# Side-chain swaps in a minibinder against a HalX domain-containing protein

An acidic surface poses a chemical problem: its carboxylates are well solvated, and a binder must compensate for the water it displaces. The helical site on this HalX domain-containing protein from Haladaptatus is rich in glutamate and aspartate, interspersed with arginines and a few nonpolar side chains.

Target sequence: MFSDTIVPTMARELDEIRMDLDSVADDASPDVAGEIRSIRKGLTNIPDDEETRQTQYRETEDRLSELEHQADRSVAERLHTLQEDIHVLAEDVGY

Starting minibinder, 66 residues: SNRDIELTEEVLEIIQYVIENVPDDADHYIYELYLLIKEIKDPETKKILRRMILNLKRFLREKRAQ

All structures and binding effects described here are computed rather than measured. Each candidate is made from the best design so far and compared with it. Swaps always refer to the binder.

## p.Lys38His

Lys38, in binder helix 2, only grazes target His80 and Glu84. Histidine here is predicted to strengthen binding, and the swap is carried forward. His38 rests against Glu84 and hydrogen-bonds to it, while binder Arg50 loses its salt bridge to that glutamate. The compact ring probably fits better than a flexible lysine.

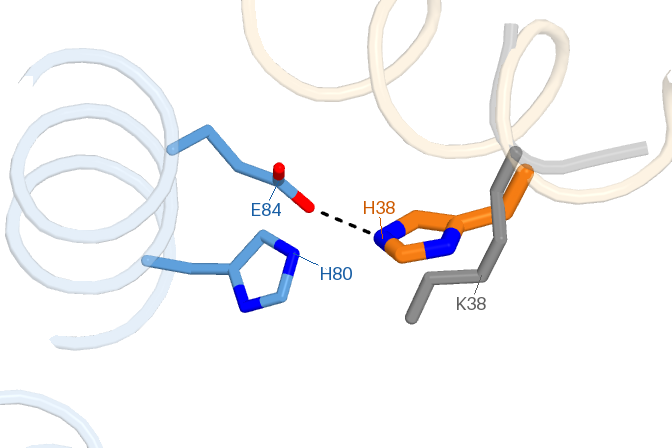
The p.Lys38His swap, with the old side chain in gray, the new one in orange, and target His80 and Glu84 in blue. Here and below, any dashes link polar atoms that lie close in one sampled model; the description keeps to bonds found in a majority of the models.

## p.Arg51Tyr

In helix 3, Arg51 forms a salt bridge with target Asp92. Tyrosine is predicted to weaken binding. It lies against target Ile6 and Pro8 instead, and binder Leu54 leaves target Asp85 and Val88 for Glu13. The new packing apparently cannot repay the lost charge pairing.

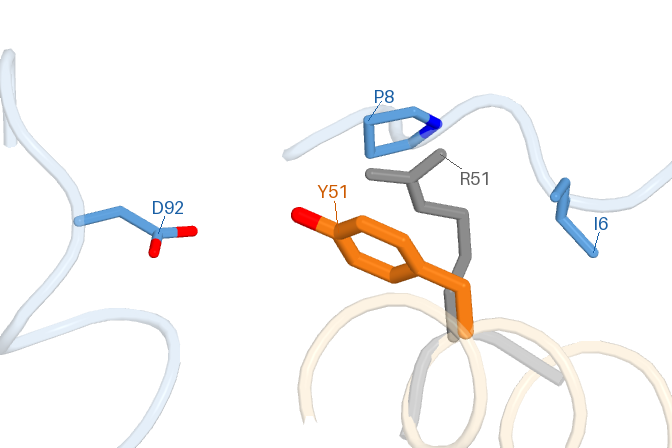
The p.Arg51Tyr swap near target Ile6, Pro8 and Asp92, with the old binder superposed on the new pose.

## p.Arg61Lys

Arg61, late in helix 3, lies along target Glu16 and forms salt bridges with it and Asp20. Lysine is predicted to be severely damaging. It retains only the Asp20 bridge, suggesting that positive charge alone cannot replace arginine's reach and broad guanidinium group.

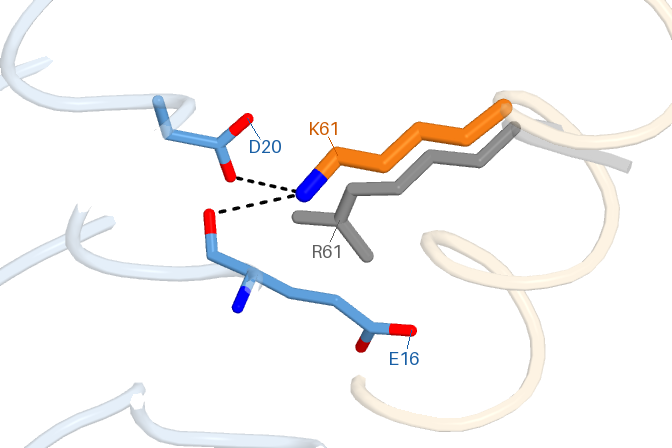
The p.Arg61Lys swap beside target Glu16 and Asp20.

## p.Asp27Pro

Asp27 of helix 2 pairs with target Arg78. Proline is predicted to be tolerated, with essentially no change, and is not adopted. Pro27 merely brushes Arg78, while binder Arg50 regains target Glu84. The Arg78 bridge may contribute little, or its loss may be offset.

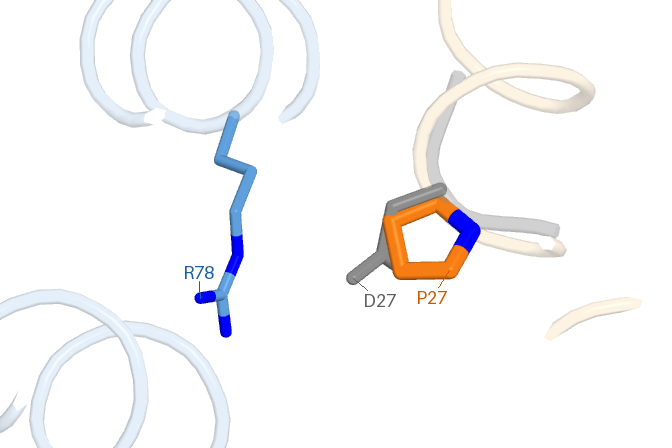
The p.Asp27Pro swap beside target Arg78.

## p.Arg51Glu, p.Leu54Phe and p.Arg61Glu

Along helix 3, Arg51 pairs with target Asp92, Leu54 contacts target Asp85 and Val88, and Arg61 bridges target Glu16 and Asp20. Together, the swaps are predicted to weaken binding greatly. No reliable bound arrangement emerges. Repulsion between carboxylates is plausible, but its effect cannot be separated from that of the bulkier phenylalanine.

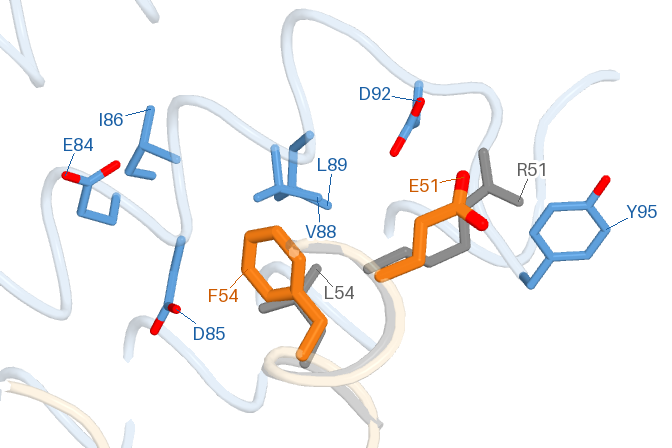
The p.Leu54Phe and p.Arg51Glu swaps, overlaid on the earlier design's pose, near target Asp85, Val88 and Asp92.

## p.Arg58Tyr

Arg58 in helix 3 bridges target Glu13 and Glu16 while lying against the like-charged Arg12. A large loss of binding is predicted with tyrosine. The ring touches these glutamates but cannot complement their charge, which probably explains the cost. Binder Asp27 also loses its bridge to target Arg78.

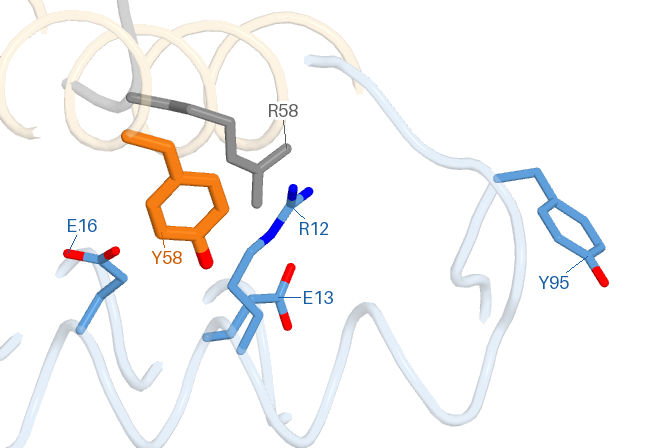
The p.Arg58Tyr swap with target Arg12, Glu13, Glu16 and Tyr95.

## p.Leu54Met

Leu54 sits against target Asp85 and Val88. Methionine is predicted to weaken binding. It keeps these neighbours and reaches target Glu13, while binder Glu62 loses its salt bridge to target Arg12. Ordering a more flexible, unbranched chain may cost more than the added contact returns.

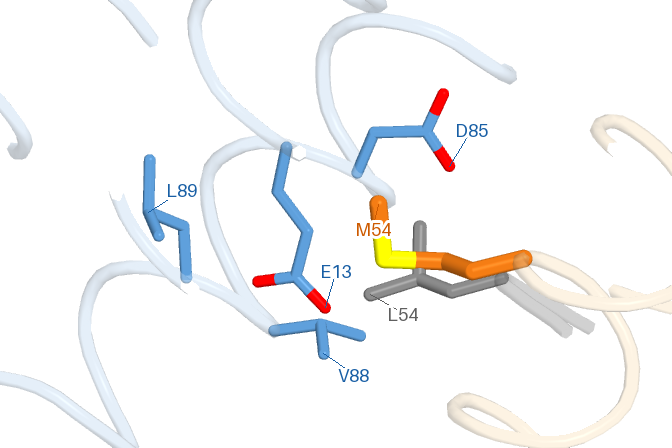
The p.Leu54Met swap among target Glu13, Asp85, Val88 and Leu89.

## p.Tyr31Phe

Tyr31 in helix 2 rests on target Glu77 and His80. Removing its hydroxyl is predicted to be damaging. Phe31 touches the same residues, so the contacts do not explain the difference.

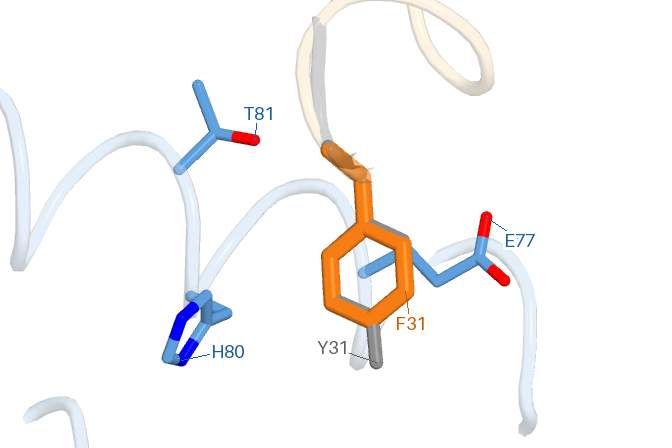
The p.Tyr31Phe swap beside target Glu77, His80 and Thr81.

## p.His28Arg, p.His38Lys and p.Arg51Tyr

His28 and His38 of helix 2 hydrogen-bond to target Glu77 and Glu84, respectively, and Arg51 pairs with target Asp92. This combination is predicted to be highly damaging. The binder cannot be placed with confidence. Lys38 and Tyr51 each fare worse separately and may both contribute, while the effect of Arg28 remains unresolved.

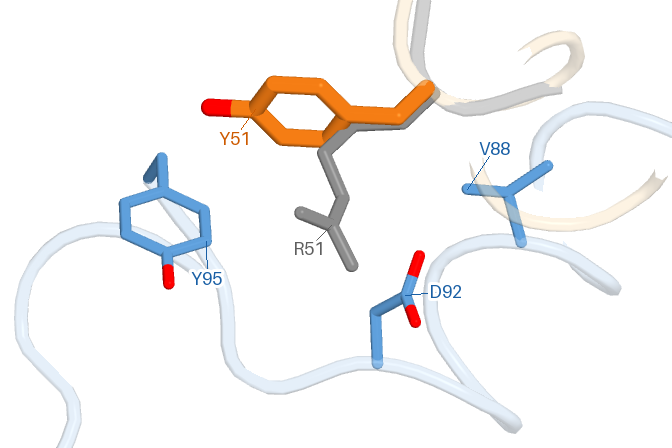
The p.Arg51Tyr swap, overlaid on the earlier design's pose, near target Val88, Asp92 and Tyr95.

## p.Tyr34Trp, p.Lys57Asn and p.Arg61Met

Tyr34 in helix 2 covers target Thr81 and Glu84 and hydrogen-bonds to Asp85. In helix 3, Lys57 touches target Thr81 and bridges Asp20 and Asp85, while Arg61 bridges target Glu16 and Asp20. Predicted binding falls sharply for this candidate, and its placement is uncertain. Lost positive charges and a larger ring could each be responsible.

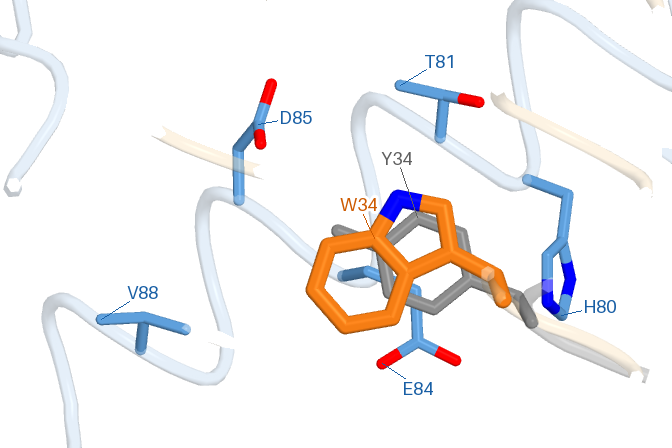
The p.Tyr34Trp swap near target Thr81, Glu84 and Asp85.

## p.Ile15Met

Ile15 lies in helix 1 and has no persistent contact with the target. Methionine is predicted to be advantageous and joins His38 in the best design so far. Met15 has no regular target partner either, so contacts leave the gain unexplained. Altered packing within the binder is one possibility.

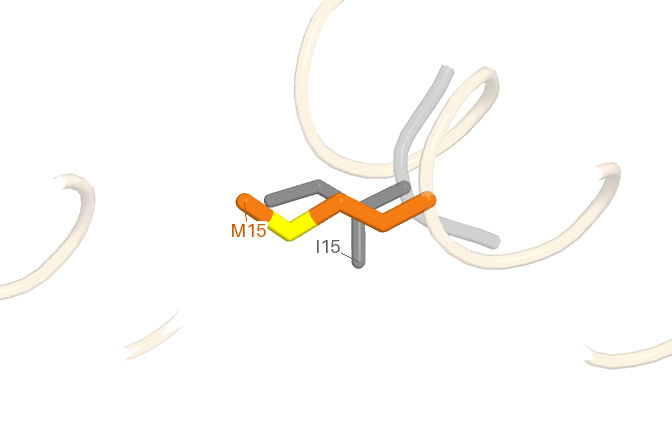
The p.Ile15Met swap, with no target residue near enough to draw.

## p.Glu10Lys, p.Arg50Gln and p.Leu60Ile

Glu10 in helix 1 and Leu60 in helix 3 lack lasting target contacts, whereas Arg50 in helix 3 now bridges target Glu84 and Glu91 and touches Val88. The set is predicted to strengthen binding, and all three swaps are carried forward. Gln50 keeps only the Val88 contact, and Lys10 and Ile60 acquire no stable partners. The Arg50 bridges thus seem dispensable, although the contacts do not explain the gain and no single swap can be credited.

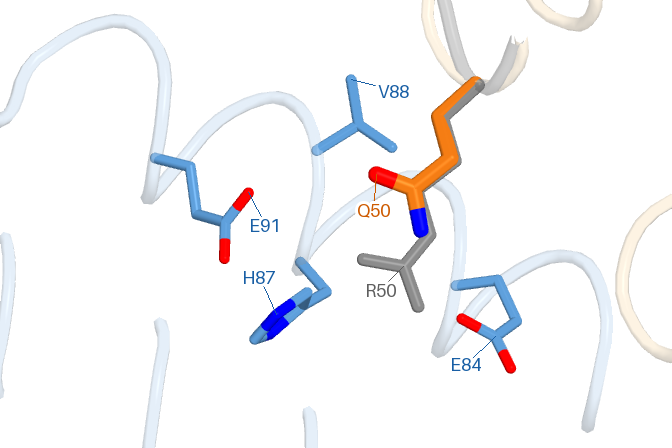
The p.Arg50Gln swap with target Glu84, His87, Val88 and Glu91.

## p.Tyr31Trp

Tyr31 still lies against target Glu77 and His80. Tryptophan is predicted to weaken binding substantially. The model yields no dependable pose, so poor accommodation of the larger indole is only a conjecture.

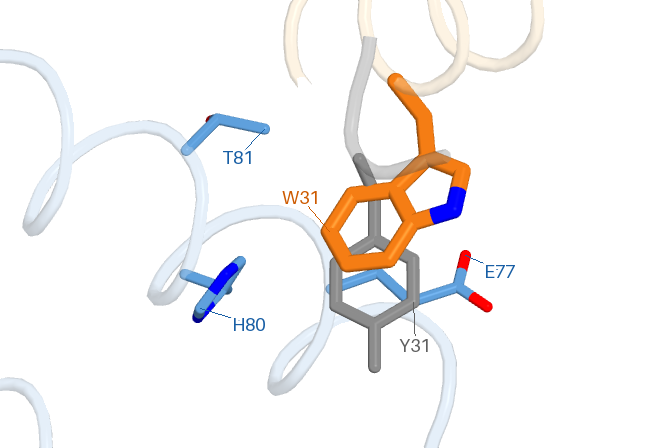
The p.Tyr31Trp swap beside target Glu77, His80 and Thr81.

## p.Tyr31His, p.Lys47Arg and p.Arg61Asp

Tyr31 contacts target Glu77 and His80, and Lys47 in helix 3 skims target Glu91. Arg61 now rests on target Glu16 and pairs with Asp20. These swaps are predicted to be very damaging, leaving the complex poorly defined. Aspartate facing acidic residues is a plausible cause, though the other swaps may share responsibility.

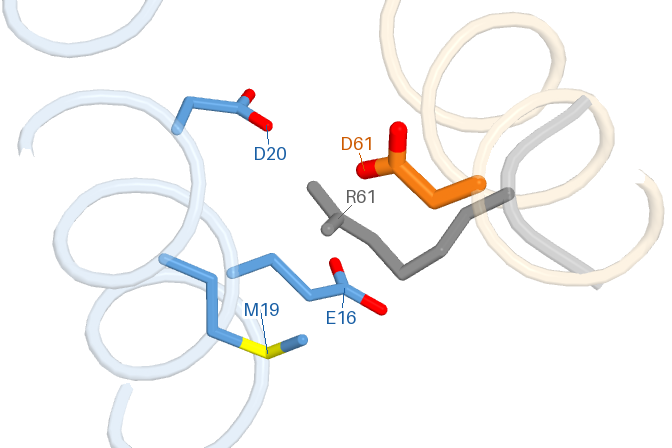
The p.Arg61Asp swap, overlaid on the earlier design's pose, near target Glu16, Met19 and Asp20.

## p.His28Ile

His28 hydrogen-bonds to target Glu77. With isoleucine, binding is predicted to be much weaker. Ile28 finds no consistent partner, and binder Asp27 and Ile30 lose target Arg78 and Thr81, respectively, although helix 3 gains some packing. The histidine's polar contact probably helps seat this end of helix 2.

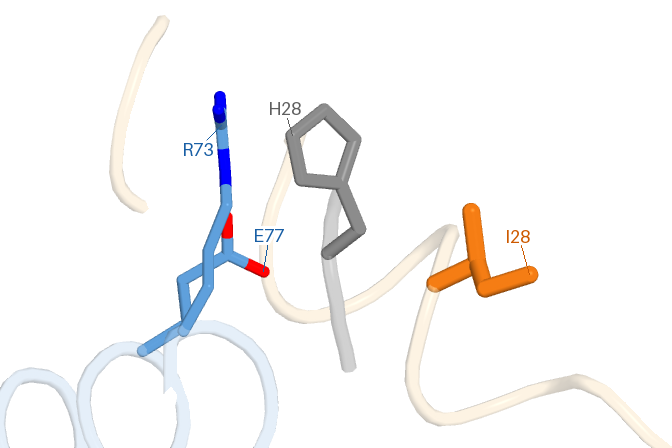
The p.His28Ile swap beside target Arg73 and Glu77.

## p.Arg58Lys

Arg58 touches target Arg12 and pairs with Glu13 and Glu16. This charge-preserving swap is predicted to weaken binding markedly. Lys58 lies against Glu16 without forming salt bridges. As with tyrosine, the likely deficit is the loss of a guanidinium able to span the neighbouring carboxylates.

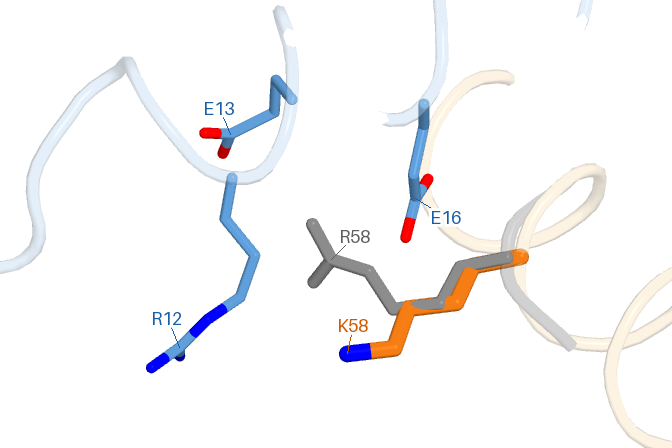
The p.Arg58Lys swap with target Arg12, Glu13 and Glu16.

## p.Arg51Lys, p.Arg58Tyr and p.Arg61Ile

These binder arginines form salt bridges along the target: Arg51 with Asp92, Arg58 with Glu13 and Glu16, and Arg61 with Asp20. Replacing them together is predicted to be severely damaging. Lys51 preserves its bridge, Tyr58 touches Glu16 and hydrogen-bonds to target Asp85, and Ile61 disengages. Lost charge pairing at positions 58 and 61 is the likely cause, consistent with the single swaps there.

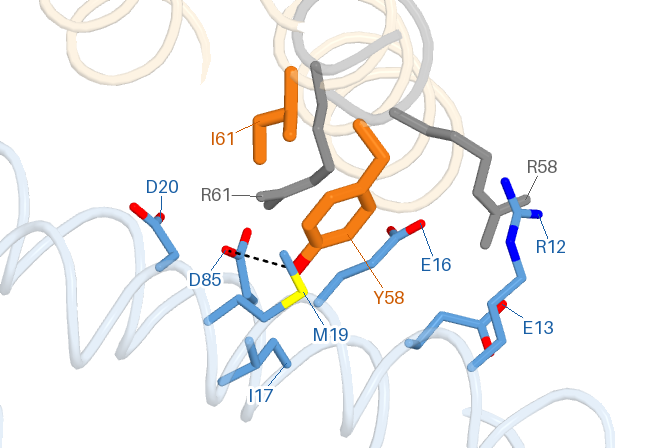
The p.Arg58Tyr and p.Arg61Ile swaps near target Glu13, Glu16, Asp20 and Asp85.

## p.Tyr34Gln

Tyr34 lies across target Thr81 and Glu84 and hydrogen-bonds to Asp85. Glutamine is predicted to weaken binding greatly, and no trustworthy pose results. Its amide can form hydrogen bonds but presumably lacks the ring's reach and packing surface.

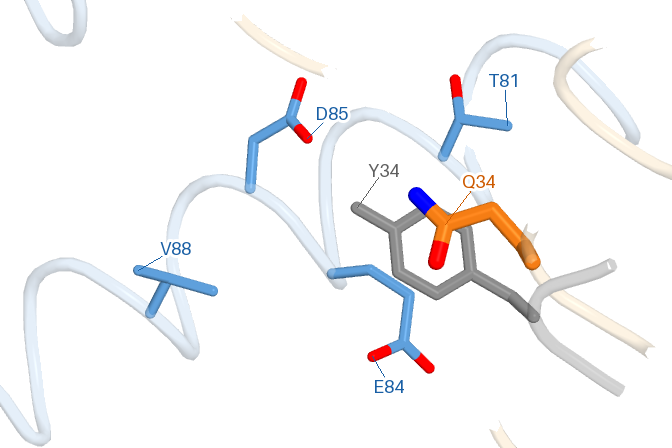
The p.Tyr34Gln swap among target Thr81, Glu84, Asp85 and Val88.

## The resulting design and the target's preferences

The best design of the series combines p.Glu10Lys, p.Ile15Met, p.Lys38His, p.Arg50Gln and p.Leu60Ile. It is predicted to bind far better than the start, with a confidently modelled interface.

Final sequence: SNRDIELTEKVLEIMQYVIENVPDDADHYIYELYLLIHEIKDPETKKILQRMILNLKRFIREKRAQ

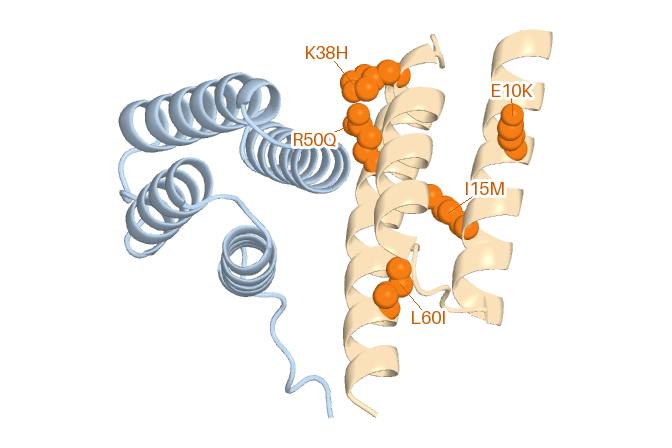
The whole final complex, with the target in pale blue, the binder in pale orange, and side chains that differ from the start as orange spheres.

On binder helix 3, the predictions favor positive side chains facing the target's carboxylates. Arg58 meets target Glu13 and Glu16, Arg61 meets target Glu16 and Asp20, and lysine substitutes for neither. Position 51 prefers arginine to tyrosine opposite target Asp92, and position 54 prefers leucine to methionine against target Asp85 and Val88. Binder Lys57 bridges target Asp20 and Asp85 but is never varied alone.

On helix 2, they favor rings that carry polar groups: His28 and His38 for hydrogen bonds to target Glu77 and Glu84, Tyr31 against target Glu77 and His80, and Tyr34 across target Thr81, Glu84 and Asp85. Charge appears less important at binder positions 27 and 50, and methionine is preferred at position 15, outside the interface. The predictions argue against replacing the arginines at 58 and 61, making position 28 aliphatic, trimming or enlarging Tyr31, or giving up the ring at position 34.